Side-chain changes in an antibody Fv designed against YhhL

The target was the uncharacterized Escherichia coli protein YhhL: MLINIGRLLMLCVWGFLILNLVHPFPRPLNIFVNVALIFTVLMHGMQLALLKSTLPKDGPQMTTAEKVRIFLFGVFELLAWQKKFKVKK

The starting Fv, numbered sequentially along each chain, was: VH: EVQLVQSGAEVKKPGSSVKVSCKASGGTSDRYSISWVRQAPGQGLEWMGVIVPTDGSTDYAQKFQGRVTITADESTSTAYMELSSLRSEDTAVYYCARIEYPPDGSVDHYWGQGTLVTVSS VL: NFMLTQPHSVSESPGKTVTISCTRSSGSIGNYFVQWYQQRPGSAPTTVIYRDDERQSGVPDRFSGSIDSSSNSASLTISGLKTEDEADYYCQSGDSPYGPPVFGGGTKLTVL

Computed backbone of the complex, before any changes:
Amino acid sequence: MLINIGRLLMLCVWGFLILNLVHPFPRPLNIFVNVALIFTVLMHGMQLALLKSTLPKDGPQMTTAEKVRIFLFGVFELLAWQKKFKVKK
Amino acid sequence: EVQLVQSGAEVKKPGSSVKVSCKASGGTSDRYSISWVRQAPGQGLEWMGVIVPTDGSTDYAQKFQGRVTITADESTSTAYMELSSLRSEDTAVYYCARIEYPPDGSVDHYWGQGTLVTVSS
Amino acid sequence: NFMLTQPHSVSESPGKTVTISCTRSSGSIGNYFVQWYQQRPGSAPTTVIYRDDERQSGVPDRFSGSIDSSSNSASLTISGLKTEDEADYYCQSGDSPYGPPVFGGGTKLTVL
């Protein structure tokens, strides 16, 4: 339930950010939205990179689909994945 | 059910190299690793290294670093372990092990039948 | 670096219960998952226990794993011993993020 609410929220966020790329909003809003897009990409990319760097090679690795989902949906998807595969004791 | 079939026994001279293959059949998971473990006659198990075939990343035991190369070819579902500069103490049975991580979070372990490599002058 | 120490051999009668210990030399064993492997004479190893106490598919429930933090050891317990359980048993653990998997020296189980 909470994960699906978070997924829906992130889809709306991505839609809003992408809309500004396709049809830029009036200044100064388009600048703030572009900065938010950059920040969102960096934060989600960093979260994914940190998870990948902590995974042992003799344990479960992320599939490409899982990487895409964690990048798109952020921390809730990341925590769900970690718990499912018991990557920390 | 996954089956791992390894290449046949080999007799090698000191200083040469050996390349052992490990072919998987029936594997359906896209999340797995292949480990190589050896066992000298009358001795215990010794880990050599691991490969994650989907991205090609490897990790080797320090004892074998510089002598072992583990590779994989996903198109043939085959992993390889090559050990160079062979010595008589490298005489052992070499096993591959496939560890799959299904989507439900469980772990499935499969072992090859073993490949005897004898190093003698 | 650490070592896993197992008794060299254990024996017990059919129908009884045996416990094989696996003691970690440094670091808390409770921080790392322990696997158990069975190797019958002349055969490749098979996995019986992973992640401390989870049985591999097809392994009878008379095999169980446990962790004892006070002695810094893991244990494989086999109840209702059968003659087919006569094998070598290896424990294995890791030292993440610092190292490769480490095997114990192995325990020869004899069923008298």
């Amino acid at each position: 339930m909470l994960i699906n609410i978070g997924r829906l929220l992130m889809l709306c966020v991505w839609g809003f950010l992408i809309l500004n790329l396709v049809h830029p909003f009036p200044r100064p809003l388009n600048i703030f939205v572009n900065v938010a897009l950059i920040f969102t990409v960096l934060m989600h990319g960093m979260q994914l990179a940190l998870l990948k760097s902590t995974l042992p090679k003799d344990g479960p690795q992320m599939t490409t689909a899982e990487k895409v989902r964690i990048f798109l949906f952020g921390v809730f998807e990341l925590l769900a994945w970690q718990k499912k595969f018991k990557v920390k004791k | 059910e996954v089956q791992l079939v390894q290449s046949g026994a080999e007799v090698k001279k000191p200083g040469s190299s050996v390349k052992v293959s490990c072919k998987a059949s029936g594997g359906t998971s896209d999340r797995y690793s292949i480990s190589w473990v050896r066992q000298a006659p009358g001795q215990g198990l010794e880990w050599m290294g691991v490969i994650v075939p989907t991205d090609g990343s490897t990790d080797y035991a320090q004892k074998f670093q510089g002598r072992v190369t583990i590779t994989a070819d996903e198109s043939t579902s085959t992993a390889y372990m090559e050990l160079s500069s062979l010595r008589s103490e490298d005489t052992a049975v070499y096993y591959c092990a496939r560890i799959e991580y299904p989507p439900d979070g469980s772990v499935d372990h499969y072992w090859g039948q073993g490949t005897l490599v004898t190093v003698s002058s | 670096n650490f070592m896993l120490t197992q008794p060299h051999s254990v024996s017990e009668s059919p129908g009884k219960t045996v416990t094989i210990s696996c003691t970690r030399s440094s670091g808390s064993i409770g921080n790392y998952f322990v696997q158990w492997y069975q190797q019958r004479p002349g055969s490749a190893p098979t996995t019986v226990i992973y992640r401390d106490d989870e049985r591999q598919s097809g392994v009878p429930d008379r095999f169980s794993g446990s962790i004892d933090s006070s002695s810094n050891s893991a244990s494989l317990t086999i109840s209702g011993l059968k003659t087919e359980d006569e094998a070598d048993y290896y424990c294995q653990s890791g030292d993440s993020p610092y190292g490769p998997p480490v095997f114990g020296g192995g325990t020869k189980l004899t069923v008298l």

All structures and changes in binding described here were predicted by computation, and none was measured.

Step 1 made the light-chain change N31D in the starting design, the first reference. By the model, the variant was less likely to bind. Asn31, in CDR-L1, had only grazed target Lys89. An acid might seem a good neighbour for lysine, but the variant could not be placed reliably on the target, leaving the loss unexplained.

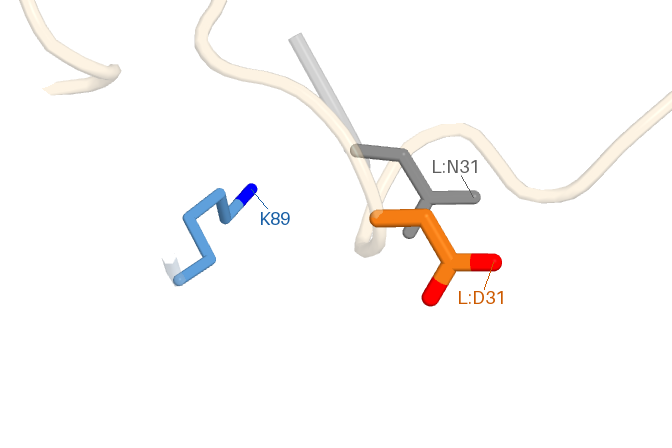
Light-chain N31D beside target Lys89, with the old side chain in gray, the new one in orange and the target in blue. These views use one predicted model apiece and draw its polar contacts as dashes; the discussion ignores those that don't recur across predictions.

Step 2, light-chain G30E, left the predicted likelihood of binding about the same and was not kept. Both glycine and glutamate hydrogen-bonded to target Lys89 through their backbone, an interaction that needs no particular side chain.

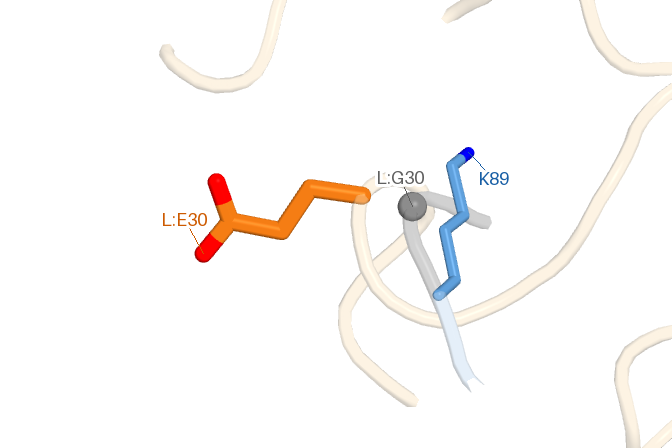
Light-chain G30E with target Lys89.

In step 3, heavy-chain Y101M made binding less likely in the model. Tyr101, in CDR-H3, had hydrogen-bonded to the backbone of target Asp58 and lain against Gly59 and Pro60. No dependable pose emerged with methionine, which probably could replace neither the flat ring nor its hydroxyl.

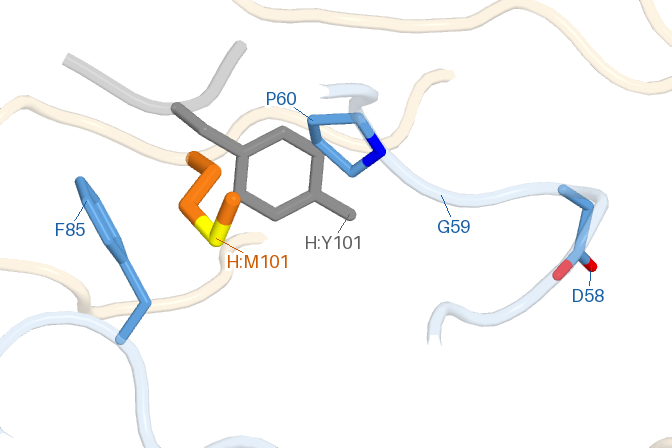
Heavy-chain Y101M with target Asp58, Gly59, Pro60 and Phe85.

Step 4 introduced heavy-chain V50Q+S57W in CDR-H2, and the model judged the pair less likely to bind. Tryptophan reached target Asp58 as well as the Lys57 that serine had touched, while glutamine kept only a faint contact with Asp58. The pose shifted, however: heavy-chain Val52 left Lys57, and the backbone hydrogen bonds of light-chain Gly30 and Tyr32 moved from target Lys89 to Lys88. Neither change could be blamed alone.

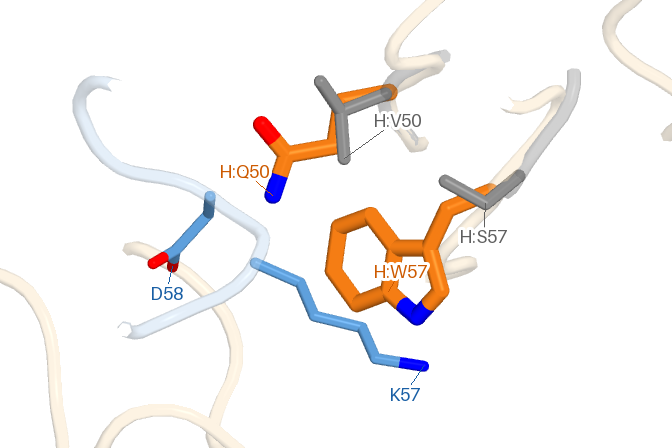
Heavy-chain V50Q+S57W with target Lys57 and Asp58, the old binder overlaid on the new pose.

Step 5 was light-chain F33Y, which the model found more likely to bind. Phe33, in CDR-L1, had rested against target Lys86 and Lys89. Tyrosine preserved both contacts and added a hydrogen bond to the Lys86 backbone. The gain plausibly came from a hydroxyl that found a partner without disturbing the ring. This variant became the reference.

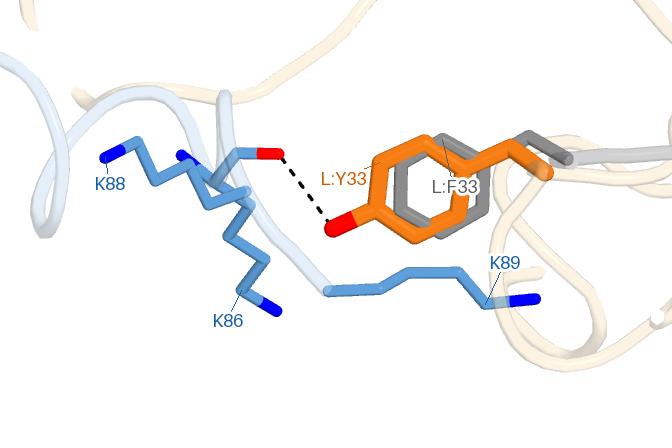
Light-chain F33Y with target Lys86, Lys88 and Lys89.

Step 6 tried light-chain G30E on the new reference, with no appreciable change in predicted binding. Here glycine and glutamate alike only brushed target Lys89. A salt bridge appeared elsewhere, between heavy-chain Asp55 and target Lys52, but brought no evident benefit, and Gly30 stayed.

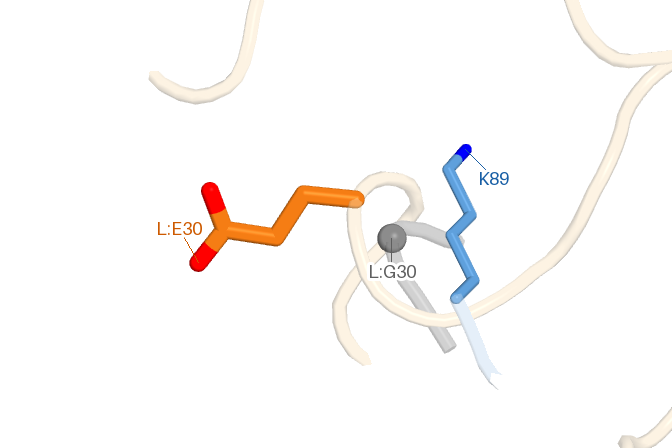
Light-chain G30E near target Lys89.

With heavy-chain Y101I, in step 7, the design was far less likely to bind by the model. No credible arrangement replaced the contacts of tyrosine with target Asp58, Gly59 and Pro60. Isoleucine is hydrophobic but branched and unable to form a side-chain hydrogen bond, so nonpolar bulk alone seemed insufficient here.

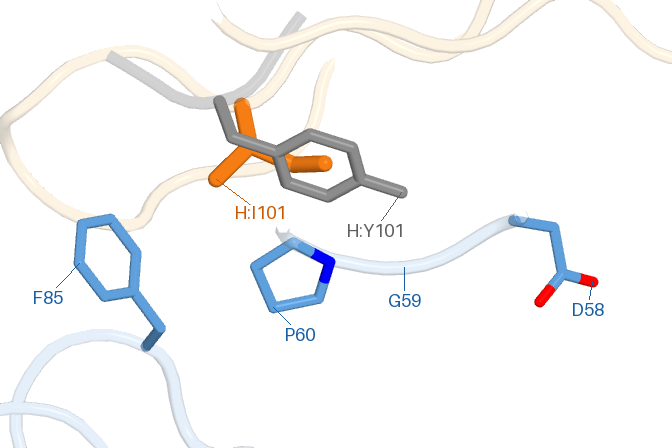
Heavy-chain Y101I with target Asp58, Gly59, Pro60 and Phe85.

Step 8 tested light-chain Y33Q, and the predicted likelihood of binding fell steeply. Tyr33 had both packed against target Lys86 and Lys89 and bonded to the Lys86 backbone, whereas the variant had no trustworthy pose. Glutamine can form hydrogen bonds, yet even phenylalanine had supported a pose, which suggested that the ring was the foundation and the hydroxyl a refinement.

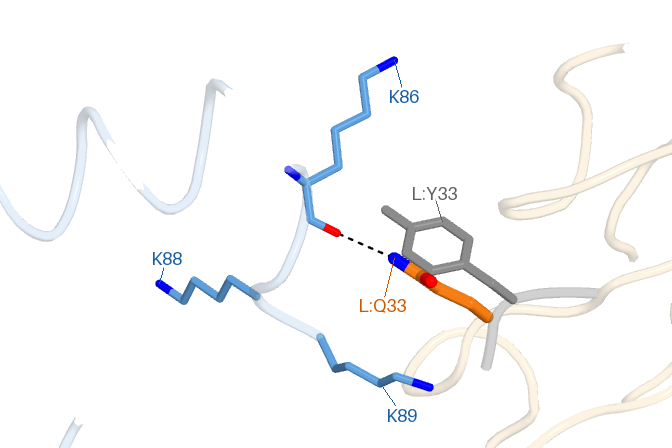
Light-chain Y33Q with target Lys86, Lys88 and Lys89.

Step 9 combined heavy-chain S57W+G105M and gave a design less likely to bind, by the model. Ser57 had contacted target Lys57, and Gly105, in CDR-H3, had skimmed Lys84 and Phe85. The Fv now sat differently, with the tryptophan on target Gly59 and Pro60 and the methionine on Ile3, Ala80 and Lys83. The added bulk may not have fitted the original pose, though the two effects could not be separated.

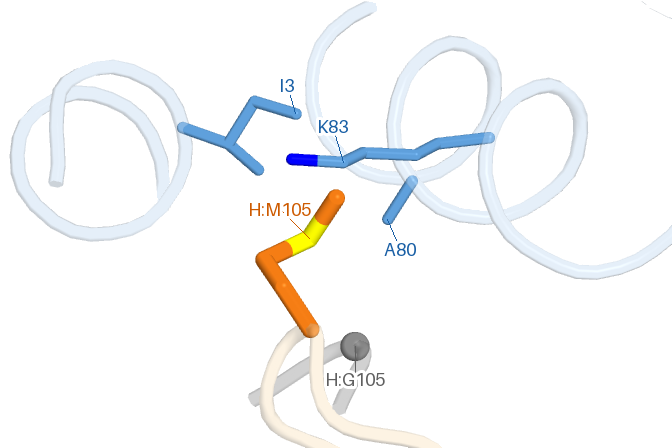
Heavy-chain G105M with target Ile3, Ala80 and Lys83, the old binder overlaid on the new pose.

Heavy-chain G105W followed in step 10, and the model rated it far less likely to bind. The light contact with target Lys84 and Phe85 gave way to a complex that could not be modelled with confidence. Together with step 9, this suggested little room at the position, or a loop conformation that depended on glycine.

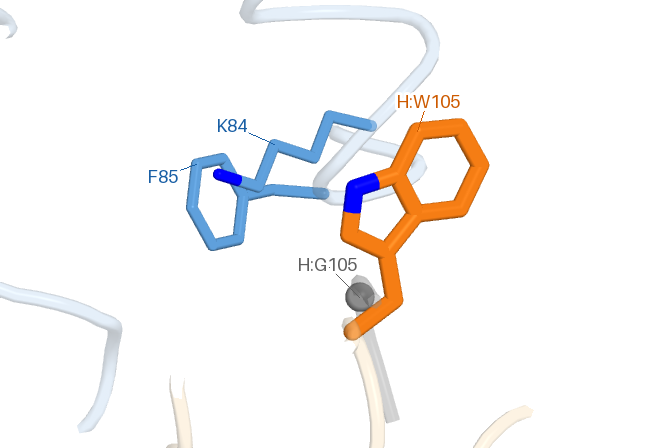
Heavy-chain G105W with target Lys84 and Phe85.

Step 11, heavy-chain V50N, lowered the modelled likelihood of binding. In this reference Val50 sat against target Lys57 and Asp58, which asparagine scarcely reached. Heavy-chain Val52 and Ser57 also lost Lys57. Although heavy-chain Asp59 gained a salt bridge to that lysine, new polar contacts apparently did not repay the lost packing.

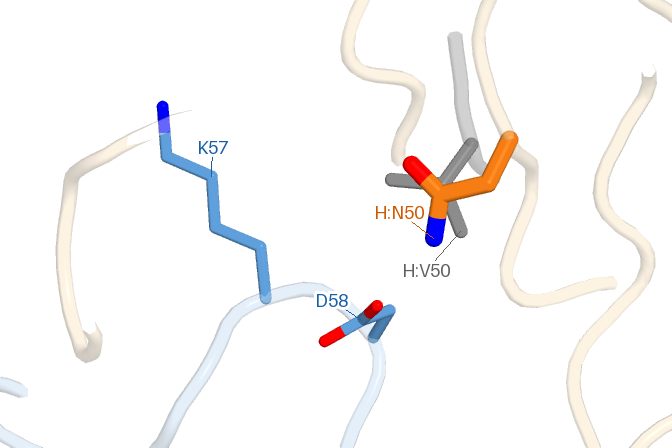
Heavy-chain V50N with target Lys57 and Asp58.

In step 12 the change was heavy-chain T58L, and binding was predicted to be less likely. Neither residue made more than glancing contact with target Lys57, but heavy-chain Val50 and Val52 both lost their packing against it. The effect was probably indirect, through the shape of CDR-H2.

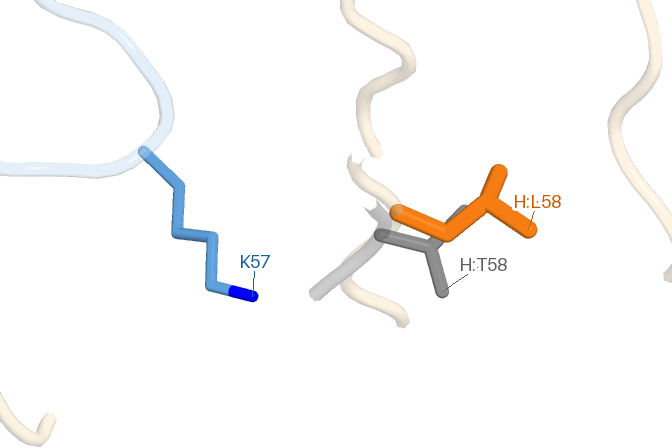
Heavy-chain T58L with target Lys57.

Step 13 joined heavy-chain P103D + light-chain G94R, leaving the design slightly more likely to bind by the model. Gly94, in CDR-L3, had made no consistent contact, whereas arginine formed a salt bridge with target Asp58. In CDR-H3, Asp103 kept the backbone hydrogen bond that proline had made to target Lys84, but brought a negative charge near target Glu66. Repulsion may have offset some of the attraction, although neither change was tested alone. Both entered the reference.

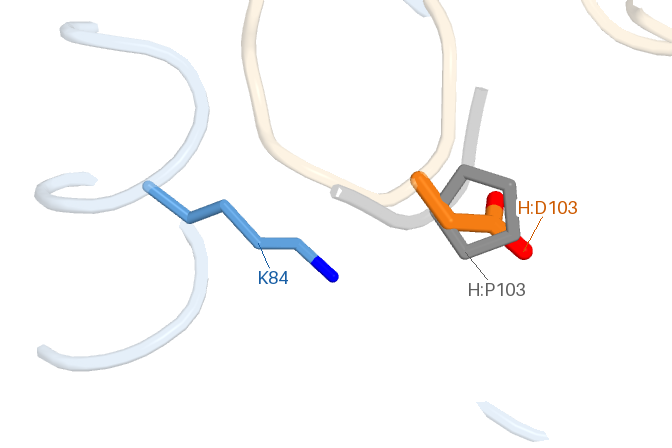
Heavy-chain P103D with target Lys84.

Step 14 made light-chain Y98L, and binding became more likely according to the model. Tyr98, in CDR-L3, had merely grazed target Ser53, while leucine settled against Thr54, Leu55 and Pro56. The smaller aliphatic side chain appeared to fit this largely nonpolar patch, where a helix gives way to a loop. The change was carried forward.

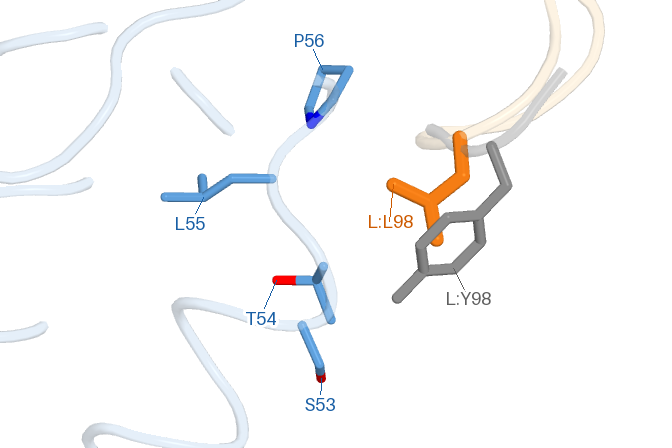
Light-chain Y98L with target Ser53, Thr54, Leu55 and Pro56, the old binder overlaid on the new pose.

Step 15, heavy-chain R31N+S57K, was less likely to bind by the model. Arg31, in CDR-H1, had touched target Pro60, Gln61 and Phe85 and formed a salt bridge with Glu66. Asparagine retained only the packing and hydrogen bond with Gln61. The new lysine still contacted target Lys57, a residue of like charge, and light-chain backbone bonds to target Lys89 disappeared. Losing the reach and charge of arginine was a plausible cause, but it was not isolated.

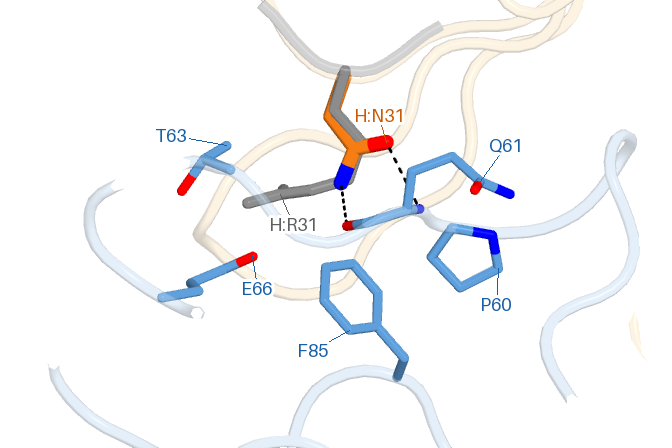
Heavy-chain R31N with target Pro60, Gln61, Thr63, Glu66 and Phe85.

Step 16 returned to light-chain G30E, and the model found the variant about as likely to bind as the reference, which stood. Position 30 lost its backbone hydrogen bond to target Lys89 while light-chain Ile29 gained one, perhaps an even exchange.

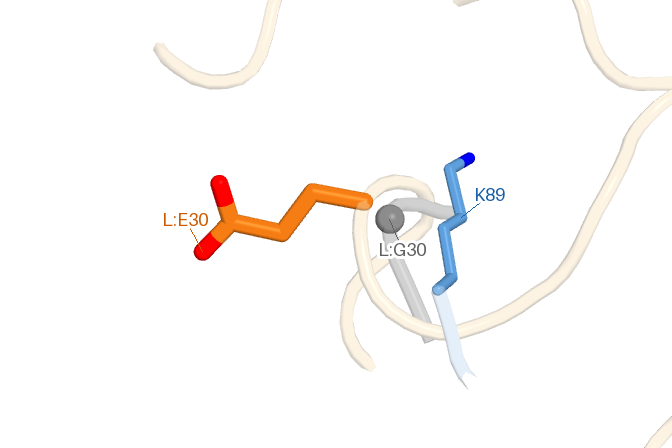
Light-chain G30E alongside target Lys89.

In step 17, heavy-chain Y101S reduced the predicted likelihood of binding. Tyr101 had covered target Asp58, Gly59, Pro60 and Phe85 and bonded to the Asp58 backbone. Serine touched only Pro60, and CDR-L1 contacts slid toward target Lys88. A hydroxyl without the ring seemed inadequate, just as bulk without the ring had been.

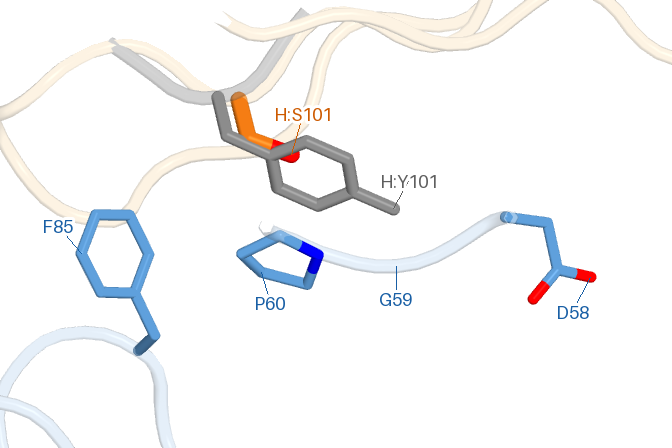
Heavy-chain Y101S with target Asp58, Gly59, Pro60 and Phe85.

The best design overall was that of step 14, carrying heavy-chain P103D and light-chain F33Y+G94R+Y98L. By the model it was far more likely to bind than the start, and its interface was predicted with moderate confidence.

Its sequence was: VH: EVQLVQSGAEVKKPGSSVKVSCKASGGTSDRYSISWVRQAPGQGLEWMGVIVPTDGSTDYAQKFQGRVTITADESTSTAYMELSSLRSEDTAVYYCARIEYPDDGSVDHYWGQGTLVTVSS VL: NFMLTQPHSVSESPGKTVTISCTRSSGSIGNYYVQWYQQRPGSAPTTVIYRDDERQSGVPDRFSGSIDSSSNSASLTISGLKTEDEADYYCQSRDSPLGPPVFGGGTKLTVL

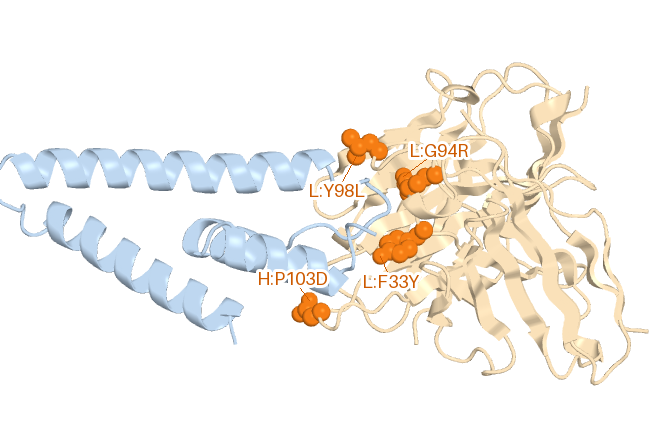
The whole final complex, with the target in pale blue, the binder in pale orange and the side chains that differ from the start as orange spheres.

The predictions favored a binder that held two stretches of YhhL. Along target Thr54 to Glu66, they favored tyrosine at heavy-chain 101, offering both a ring and a hydrogen bond, and a compact hydrophobic residue, leucine, at light-chain 98. Heavy-chain Val50, Val52 and Ser57 supplied small side chains around target Lys57. Arginines at heavy-chain 31 and light-chain 94 met target Glu66 and Asp58 respectively, though the evidence for each came from paired changes. Along target Lys84 to Lys89, the preference was for tyrosine at light-chain 33, accompanied by light-chain Asp52 and Glu54 in salt bridges with Lys89 and Lys86.

The predictions disfavored removing the ring at heavy-chain 101 or light-chain 33, adding bulk at heavy-chain 105, disturbing CDR-H2 around target Lys57, and placing aspartate at light-chain 31. Glutamate at light-chain 30 made no clear difference, so a nearby lysine was not reason enough to add an acid. The clearest predicted gains came from modest changes that added a hydrogen bond or a closer fit while preserving the surrounding contacts.